The target was a Lipomycetaceae protein containing a "transcriptional activator of glycolytic enzymes" domain, and the sequence may cover just one domain.

Target: MDRATQSVDRFWEEWTVGINGSPSIEALNATFRASWRSEVAERKFYSQRLVLVRTIQYMVRTRHISHQEAVDELEKRRREENISLSRLCRLLKEEETKRTE

Starting antibody Fv, numbered sequentially along each chain: VH: EVQLQESGPSLVKPSQTLSLTCSVTGDSVTSGFWSWIRKFPGNKLEYMGYITKKGDTYYHPSLKSRISITRDTSKNQHYLQLSSVTTEDTATYYCANYDLEYWGEGTLVTVSA VL: DIVLTQSPATLSVTPGDSVSLSCRASQSIWSFLHWYQQKSHESPRLLIKYATTLVSGIPSRFSGSGSGTDFTLSINSVETEDFGMYFCQQSEGPPYTFGGGTKLEIK

Folding the sequences together gives this model.
Amino acid sequence: MDRATQSVDRFWEEWTVGINGSPSIEALNATFRASWRSEVAERKFYSQRLVLVRTIQYMVRTRHISHQEAVDELEKRRREENISLSRLCRLLKEEETKRTE
Amino acid sequence: EVQLQESGPSLVKPSQTLSLTCSVTGDSVTSGFWSWIRKFPGNKLEYMGYITKKGDTYYHPSLKSRISITRDTSKNQHYLQLSSVTTEDTATYYCANYDLEYWGEGTLVTVSA
Amino acid sequence: DIVLTQSPATLSVTPGDSVSLSCRASQSIWSFLHWYQQKSHESPRLLIKYATTLVSGIPSRFSGSGSGTDFTLSINSVETEDFGMYFCQQSEGPPYTFGGGTKLEIK
Repeated sequence: MDRATQSVDRFWEEWTVGINGSPSIEALNATFRASWRSEVAERKFYSQRLVLVRTIQYMVRTRHISHQEAVDELEKRRREENISLSRLCRLLKEEETKRTE
Repeated sequence: EVQLQESGPSLVKPSQTLSLTCSVTGDSVTSGFWSWIRKFPGNKLEYMGYITKKGDTYYHPSLKSRISITRDTSKNQHYLQLSSVTTEDTATYYCANYDLEYWGEGTLVTVSA
Repeated sequence: DIVLTQSPATLSVTPGDSVSLSCRASQSIWSFLHWYQQKSHESPRLLIKYATTLVSGIPSRFSGSGSGTDFTLSINSVETEDFGMYFCQQSEGPPYTFGGGTKLEIK
């Protein structure tokens, strides 16, 4: 996964389409399952970013908006709060936990 | 294995309300998101709307004034109601899950005087 | 609304031929494109989800490719049971829409 990714929209492109000539994360999962992320650091990074996917899906399904609208809203939040993509993921994880409680 | 089956009348008169039932087996109606799709003569498919796990609904904008999707958790069923029908509502109606992986058999509904 | 344009409308082939069916979206839908087969008097059957992922139980002669706006369903060595209608469907955003279909028929 690309560690230089700093925005929700570029992360979403990497996940769904692929970036810089690389396969999408969806395609890697379908072909290789977990084996493409064998190193501990890569598994941790993937796990941290997975909350973005779950949050986008949650927003689409419950707010009846497009994936693009969900991506744009999260990126707007990230820019307005002046936080990193990693910090956004941690906040979303906390919010997800409270939502399921 | 999720299974879906539509039931309801095959003939409805103009201006009446079309009412269809989808019976779900192999999953709980509250565990998933459930949708209705119709196929018009000429092979045109339309995603009509869906109901969420919490009971919130999404409706196609062209149908929003006439459509209702509801459920009965005790019967494990969800329902389509389409009011003020015209001959243009003649179609085969399918129930499915949100992701359209599981489809009912479909039921042809003809709207005719 | 996101319009999906399928081409050709009809594709006539002999069993054993390899074919490609096109679906074009009016705007980017990333990977949120799904392919269905519908034979006469049957319900649609999901073949490919998320542009490229073959659904469990679907023969490996089916494959999907593309992203963004241009998508292809490929059938390597068409079999007699493959004749029927093929639809693409987008789930990027509501209203969710279908293409107009491609009829695959025997030559």

All structures and binding effects here were computed, and none was checked by experiment.

Step 1 combined heavy-chain p.Tyr58His/p.Tyr98Arg with light-chain p.Pro94Val/p.Tyr96Arg, and predicted recognition of the target deteriorated sharply. Heavy-chain Tyr58 and light-chain Pro94 had rested against target His64, and heavy-chain Tyr98 against target Arg61. The variant had no reliable placement. Adding two arginines near a positively charged target residue may have hurt, but no edit was isolated.

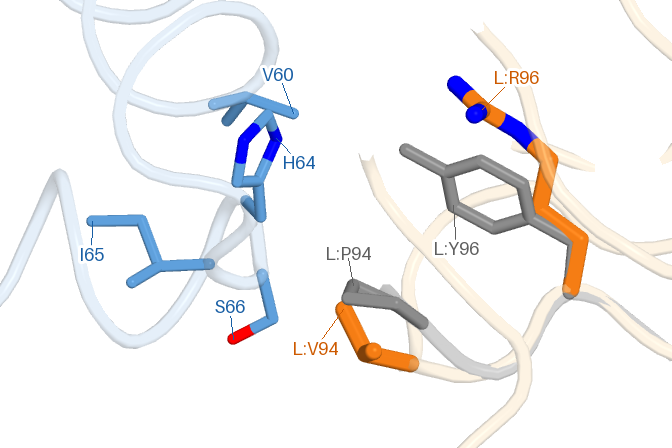
Light-chain p.Pro94Val/p.Tyr96Arg overlaid on the earlier pose near target Val60, His64, Ile65 and Ser66, with old side chains gray, new ones orange and target residues blue. Throughout, dashed lines are the polar contacts of just the one model drawn; the description keeps to bonds found in a majority of the models.

In step 2, heavy-chain p.Phe33Tyr/p.Asp99His with light-chain p.Phe32Trp/p.Gly93Asn was a large predicted loss for binding. Heavy-chain Phe33 had contacted target Arg61, while light-chain Phe32 lay against target Trp12, Thr16 and His67. Crowding by the larger tryptophan was one possibility, though without a trustworthy pose it remained a guess.

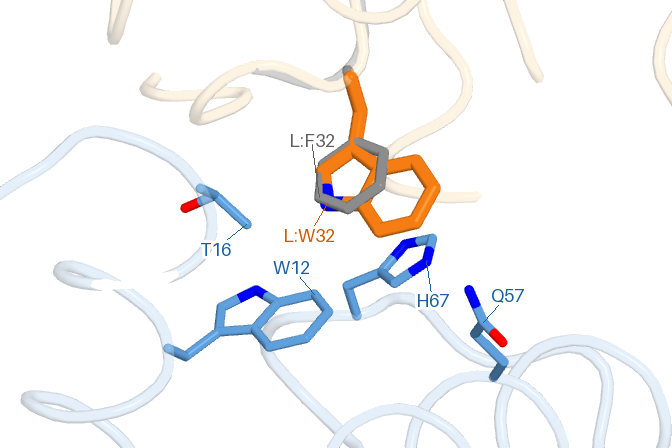
Light-chain p.Phe32Trp overlaid on the earlier pose near target Trp12, Thr16 and His67.

Step 3, heavy-chain p.Thr57Ile/p.Tyr98Asp with light-chain p.Trp30Glu/p.Phe32Thr, was predicted to reduce affinity greatly compared with the best design so far. Three contacting aromatics went at once, including light-chain Trp30, which had covered target Trp12, Val17, His67, Gln68 and Val71. A charged glutamate probably suited that largely nonpolar patch poorly, but no dependable complex emerged.

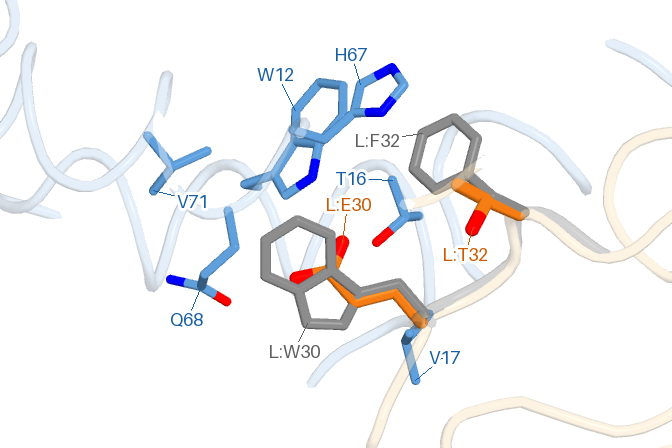
Light-chain p.Trp30Glu/p.Phe32Thr overlaid on the earlier pose near target Trp12, Val17, His67 and Gln68.

In step 4, the modelled grip of the heavy-chain p.Tyr98Arg/p.Asp99Ile and light-chain p.Thr53Ala/p.Ser91Thr variant loosened. Heavy-chain Arg98 did not replace the tyrosine's contact with target Arg61, and light-chain Thr91 lost the backbone hydrogen bond to target His67. Heavy-chain Tyr50 also let go of target His64. A new hydrogen bond from light-chain Trp30 to target Gln68 apparently could not compensate.

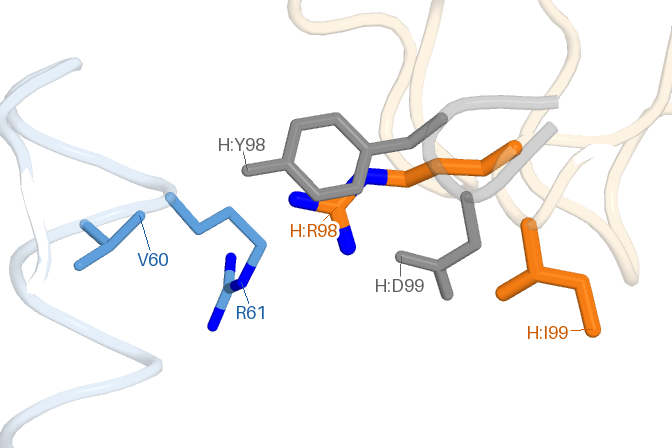
Heavy-chain p.Tyr98Arg/p.Asp99Ile beside target Val60 and Arg61.

What heavy-chain p.Tyr98Trp did in step 5, basically, was reduce predicted binding drastically. This edit in CDR-H3 came alone, and the model could no longer place the antibody with confidence. Being aromatic was evidently not enough beside target Arg61, which suggested that tyrosine's particular shape or its hydroxyl mattered.

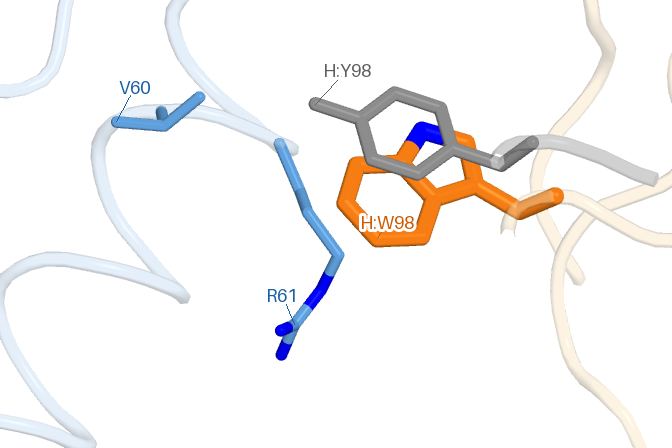
Heavy-chain p.Tyr98Trp beside target Val60 and Arg61.

When step 6 introduced heavy-chain p.Tyr50Gln/p.Tyr58Thr/p.Tyr98Lys and light-chain p.Glu92Thr, predicted recognition deteriorated severely. Heavy-chain Tyr50 had hydrogen-bonded to target His64 and the backbone of target Arg61, and light-chain Glu92 to target His67 and Gln68. Removing three tyrosines around that site plausibly cost too much packing, although the uncertain pose hid any details.

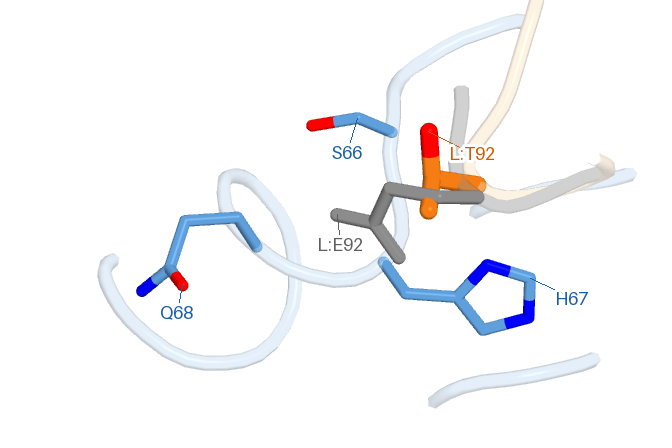
Light-chain p.Glu92Thr overlaid on the earlier pose near target Ser66, His67 and Gln68.

Step 7, light-chain p.Ser31Asn, was a predicted gain for binding and became the best design so far. Like serine, this CDR-L1 asparagine hydrogen-bonded to target Glu26 and the backbone of target Thr16, so its own contacts did not explain the gain. Elsewhere, heavy-chain Asp99 formed a salt bridge with target Arg61, light-chain Trp30 hydrogen-bonded to target Gln68, and light-chain Thr53 settled against target Ala30. A small shift in seating may have been responsible.

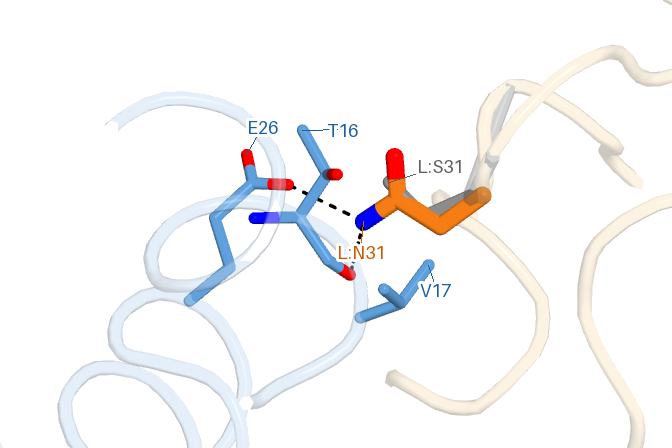
Light-chain p.Ser31Asn beside target Thr16, Val17 and Glu26.

Step 8, heavy-chain p.Tyr58Thr with light-chain p.Thr53Tyr, was predicted to reduce affinity markedly relative to that design. Light-chain Tyr53 reached beyond target Ala30 to pack against Glu26 and Ala27 and hydrogen-bond to their backbones. Heavy-chain Thr58 still touched target His64, though neighboring Thr57 lost its backbone hydrogen bond to it. These contacts did not readily explain so large a drop.

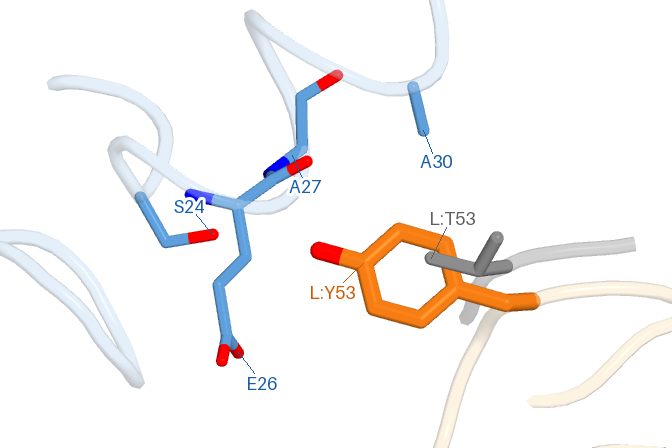
Light-chain p.Thr53Tyr beside target Glu26, Ala27 and Ala30.

In step 9, the computed grip of the heavy-chain p.Tyr50Arg/p.Lys54Arg variant weakened. Heavy-chain Arg50 kept the hydrogen bonds to target Arg61 and His64 but not the packing against His64, hinting that the ring itself was useful. Position 54 made no lasting contact either way. Heavy-chain Thr57 also lost its bond to target His64, and light-chain Thr53 its packing on target Ala30.

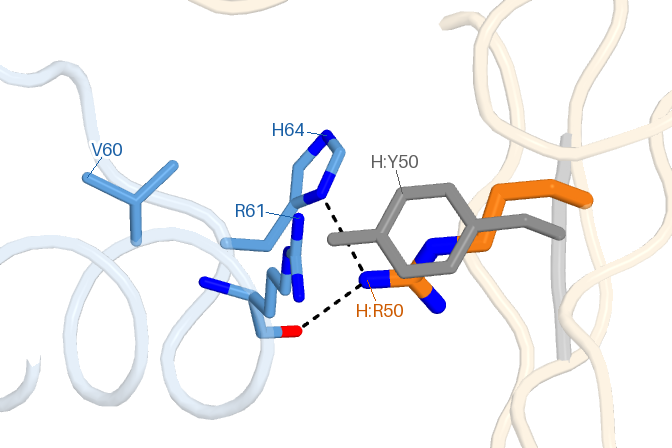
Heavy-chain p.Tyr50Arg beside target Val60, Arg61 and His64.

What heavy-chain p.Thr52Ser with light-chain p.Ser91Tyr did in step 10 was cut predicted binding steeply, leaving no credible pose. Heavy-chain Thr52 had only grazed target Arg61 and His64, whereas light-chain Ser91 had bonded to target His67 through its backbone. With threonine also losing that bond in step 4, larger side chains here may have disturbed CDR-L3.

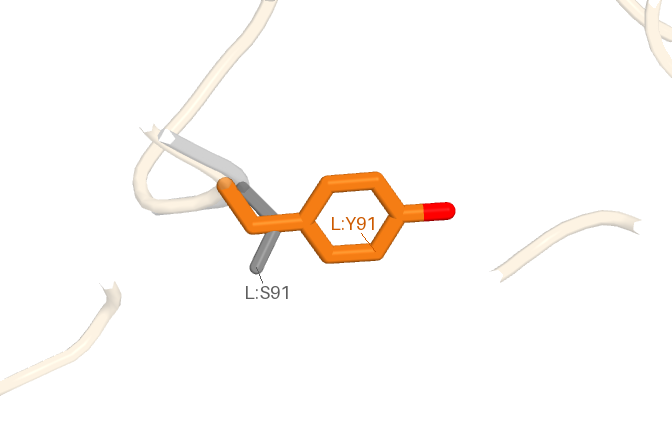
Light-chain p.Ser91Tyr overlaid on the earlier pose, with no target residue near enough to draw.

Once step 11 brought in heavy-chain p.Phe33Leu/p.Tyr98Val and light-chain p.Glu92Met/p.Pro94Tyr, predicted recognition fell a long way. Both replaced heavy-chain rings had lain against target Arg61, while the light-chain pair had held the target's His64 to Gln68 stretch. The variant's position was too uncertain to apportion blame.

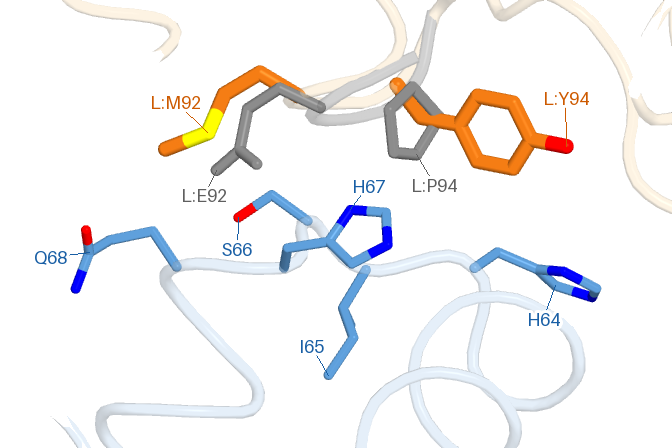
Light-chain p.Glu92Met/p.Pro94Tyr overlaid on the earlier pose near target His64 through Gln68.

Step 12, light-chain p.Phe32Gln/p.Thr53Ile, was a gain for modelled binding, and both edits were carried forward. Light-chain Gln32 kept contact with target His67 but gave up Trp12 and Thr16, and light-chain Trp30 lost its hydrogen bond to target Gln68. Light-chain Ile53 packed against target Ala30, as threonine had. A nonpolar side chain may have suited that alanine better, but the contacts alone did not account for the improvement.

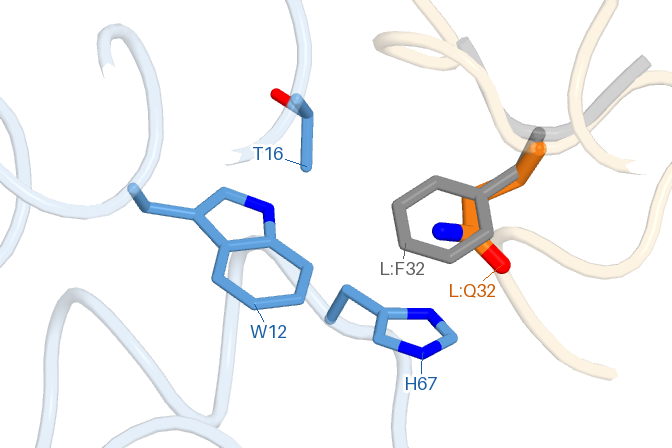
Light-chain p.Phe32Gln beside target Trp12, Thr16 and His67.

Step 13, light-chain p.Asn31Arg/p.Gln32Thr/p.Tyr50Phe/p.Glu92Thr, was predicted to lower affinity greatly against the best design so far. Light-chain Asn31 had hydrogen-bonded to target Glu26, and light-chain Gln32 and Glu92 had both engaged target His67. Arginine might have paired with Glu26, but no reliable pose supported that. Changing two partners of His67 together may have been costly.

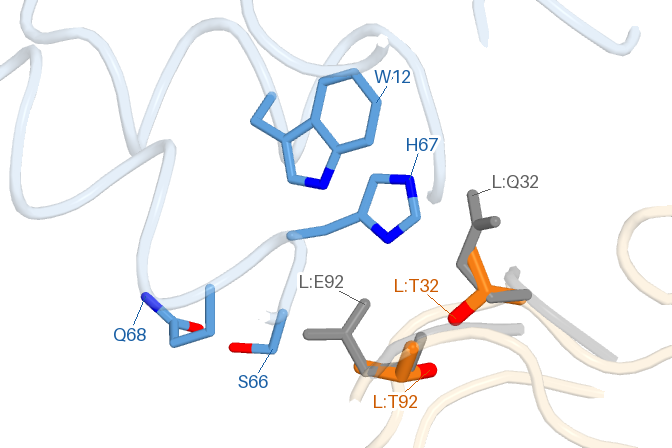
Light-chain p.Gln32Thr/p.Glu92Thr overlaid on the earlier pose near target Trp12, Ser66, His67 and Gln68.

In step 14, the predicted hold of the heavy-chain p.Phe33Thr/p.Tyr58Gln and light-chain p.Gln32Val/p.Glu92Val variant slackened dramatically, and its placement was unresolved. The heavy chain lost rings that had faced target Arg61 and His64. Valine at light-chain 92 retained the backbone groups used at target His67, but could not supply glutamate's side-chain hydrogen bond, one possible contributor.

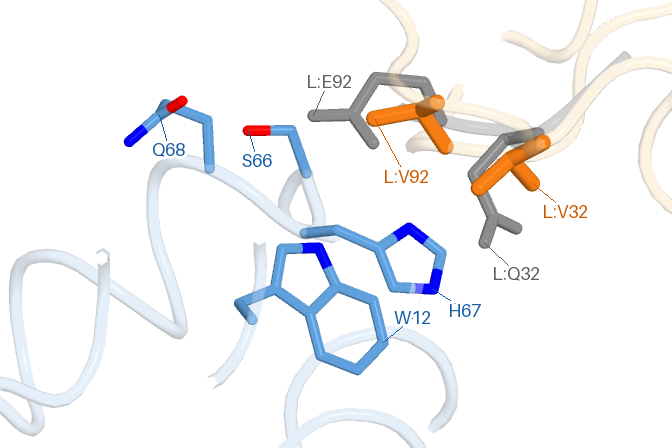
Light-chain p.Gln32Val/p.Glu92Val overlaid on the earlier pose near target Trp12, Ser66, His67 and Gln68.

What heavy-chain p.Phe33Tyr/p.Thr57Pro with light-chain p.Tyr50His/p.Leu54Ser did in step 15 was boost predicted binding, and all four edits were kept. Light-chain His50 packed against and hydrogen-bonded to target Glu26, which tyrosine had only brushed. That was a plausible source of the gain, though not an isolated one. Heavy-chain Tyr33 stayed against target Arg61, and light-chain position 54 remained out of contact. Heavy-chain Pro57, lacking a backbone NH, no longer bonded to target His64, so that bond appeared dispensable.

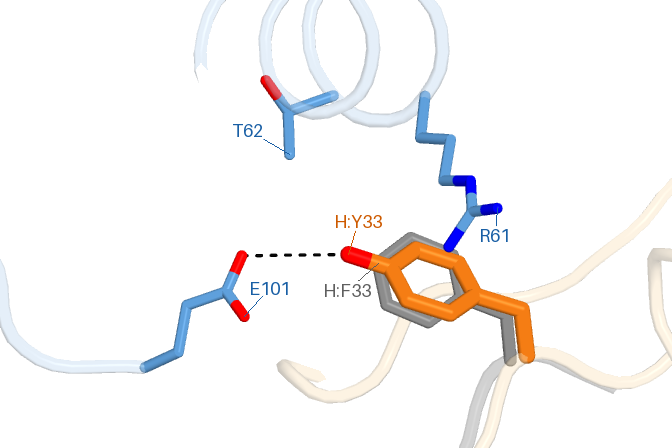
Heavy-chain p.Phe33Tyr beside target Arg61, Thr62 and Glu101.

When step 16 made the reversion light-chain p.Asn31Ser, predicted recognition continued essentially unaltered, and asparagine was retained. Serine still touched target Thr16 and bonded to target Glu26, although its bond to the Thr16 backbone disappeared, as did the one between light-chain His50 and Glu26. Neither bond, nor the earlier advantage of asparagine, seemed decisive in this background.

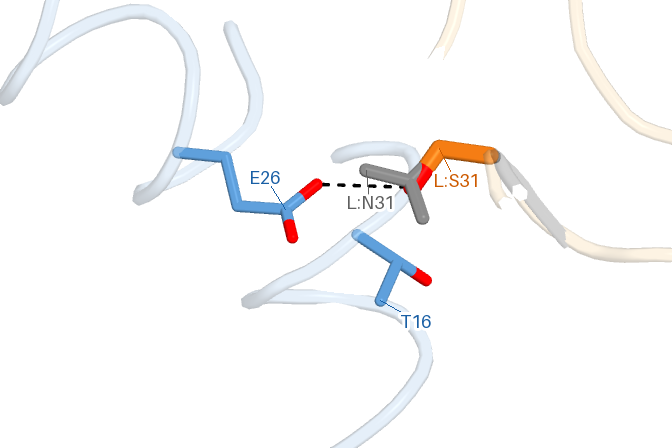
Light-chain p.Asn31Ser beside target Thr16 and Glu26.

The overall best came from step 15, with a confidently modelled interface and far better predicted binding than the start. It carried heavy-chain p.Phe33Tyr/p.Thr57Pro and light-chain p.Ser31Asn/p.Phe32Gln/p.Tyr50His/p.Thr53Ile/p.Leu54Ser.

Its sequences were: VH: EVQLQESGPSLVKPSQTLSLTCSVTGDSVTSGYWSWIRKFPGNKLEYMGYITKKGDPYYHPSLKSRISITRDTSKNQHYLQLSSVTTEDTATYYCANYDLEYWGEGTLVTVSA VL: DIVLTQSPATLSVTPGDSVSLSCRASQSIWNQLHWYQQKSHESPRLLIKHATISVSGIPSRFSGSGSGTDFTLSINSVETEDFGMYFCQQSEGPPYTFGGGTKLEIK

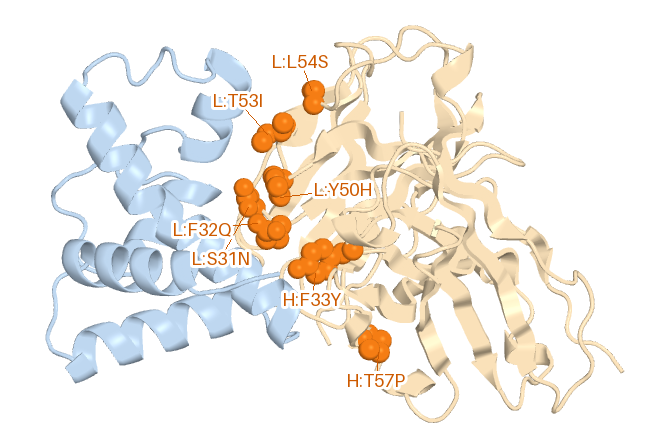
The whole final complex, with the target pale blue, the binder pale orange and side chains differing from the start as orange spheres.

For this target, the predictions favored aromatic rings around its Arg61 and His64: heavy-chain Tyr98 and a tyrosine or phenylalanine at 33 for the arginine, with Asp99 supplying the opposite charge, and heavy-chain Tyr50 and Tyr58 for the histidine. Along the target's His64 to Gln68 stretch, they favored keeping light-chain Ser91, Glu92 and Pro94, with Gln32 alongside target His67.

On the target's helices, the preferred arrangement had light-chain Trp30 against target Trp12, a small polar residue at light-chain 31 between target Thr16 and Glu26, light-chain His50 beside Glu26, and light-chain Ile53 against target Ala30.

The clearest thing to avoid was replacing heavy-chain Tyr98, even with tryptophan. Extra positive charge near target Arg61, a larger residue at light-chain 91 and loss of light-chain Glu92 also accompanied poorer predictions, though only ever in combination with other edits.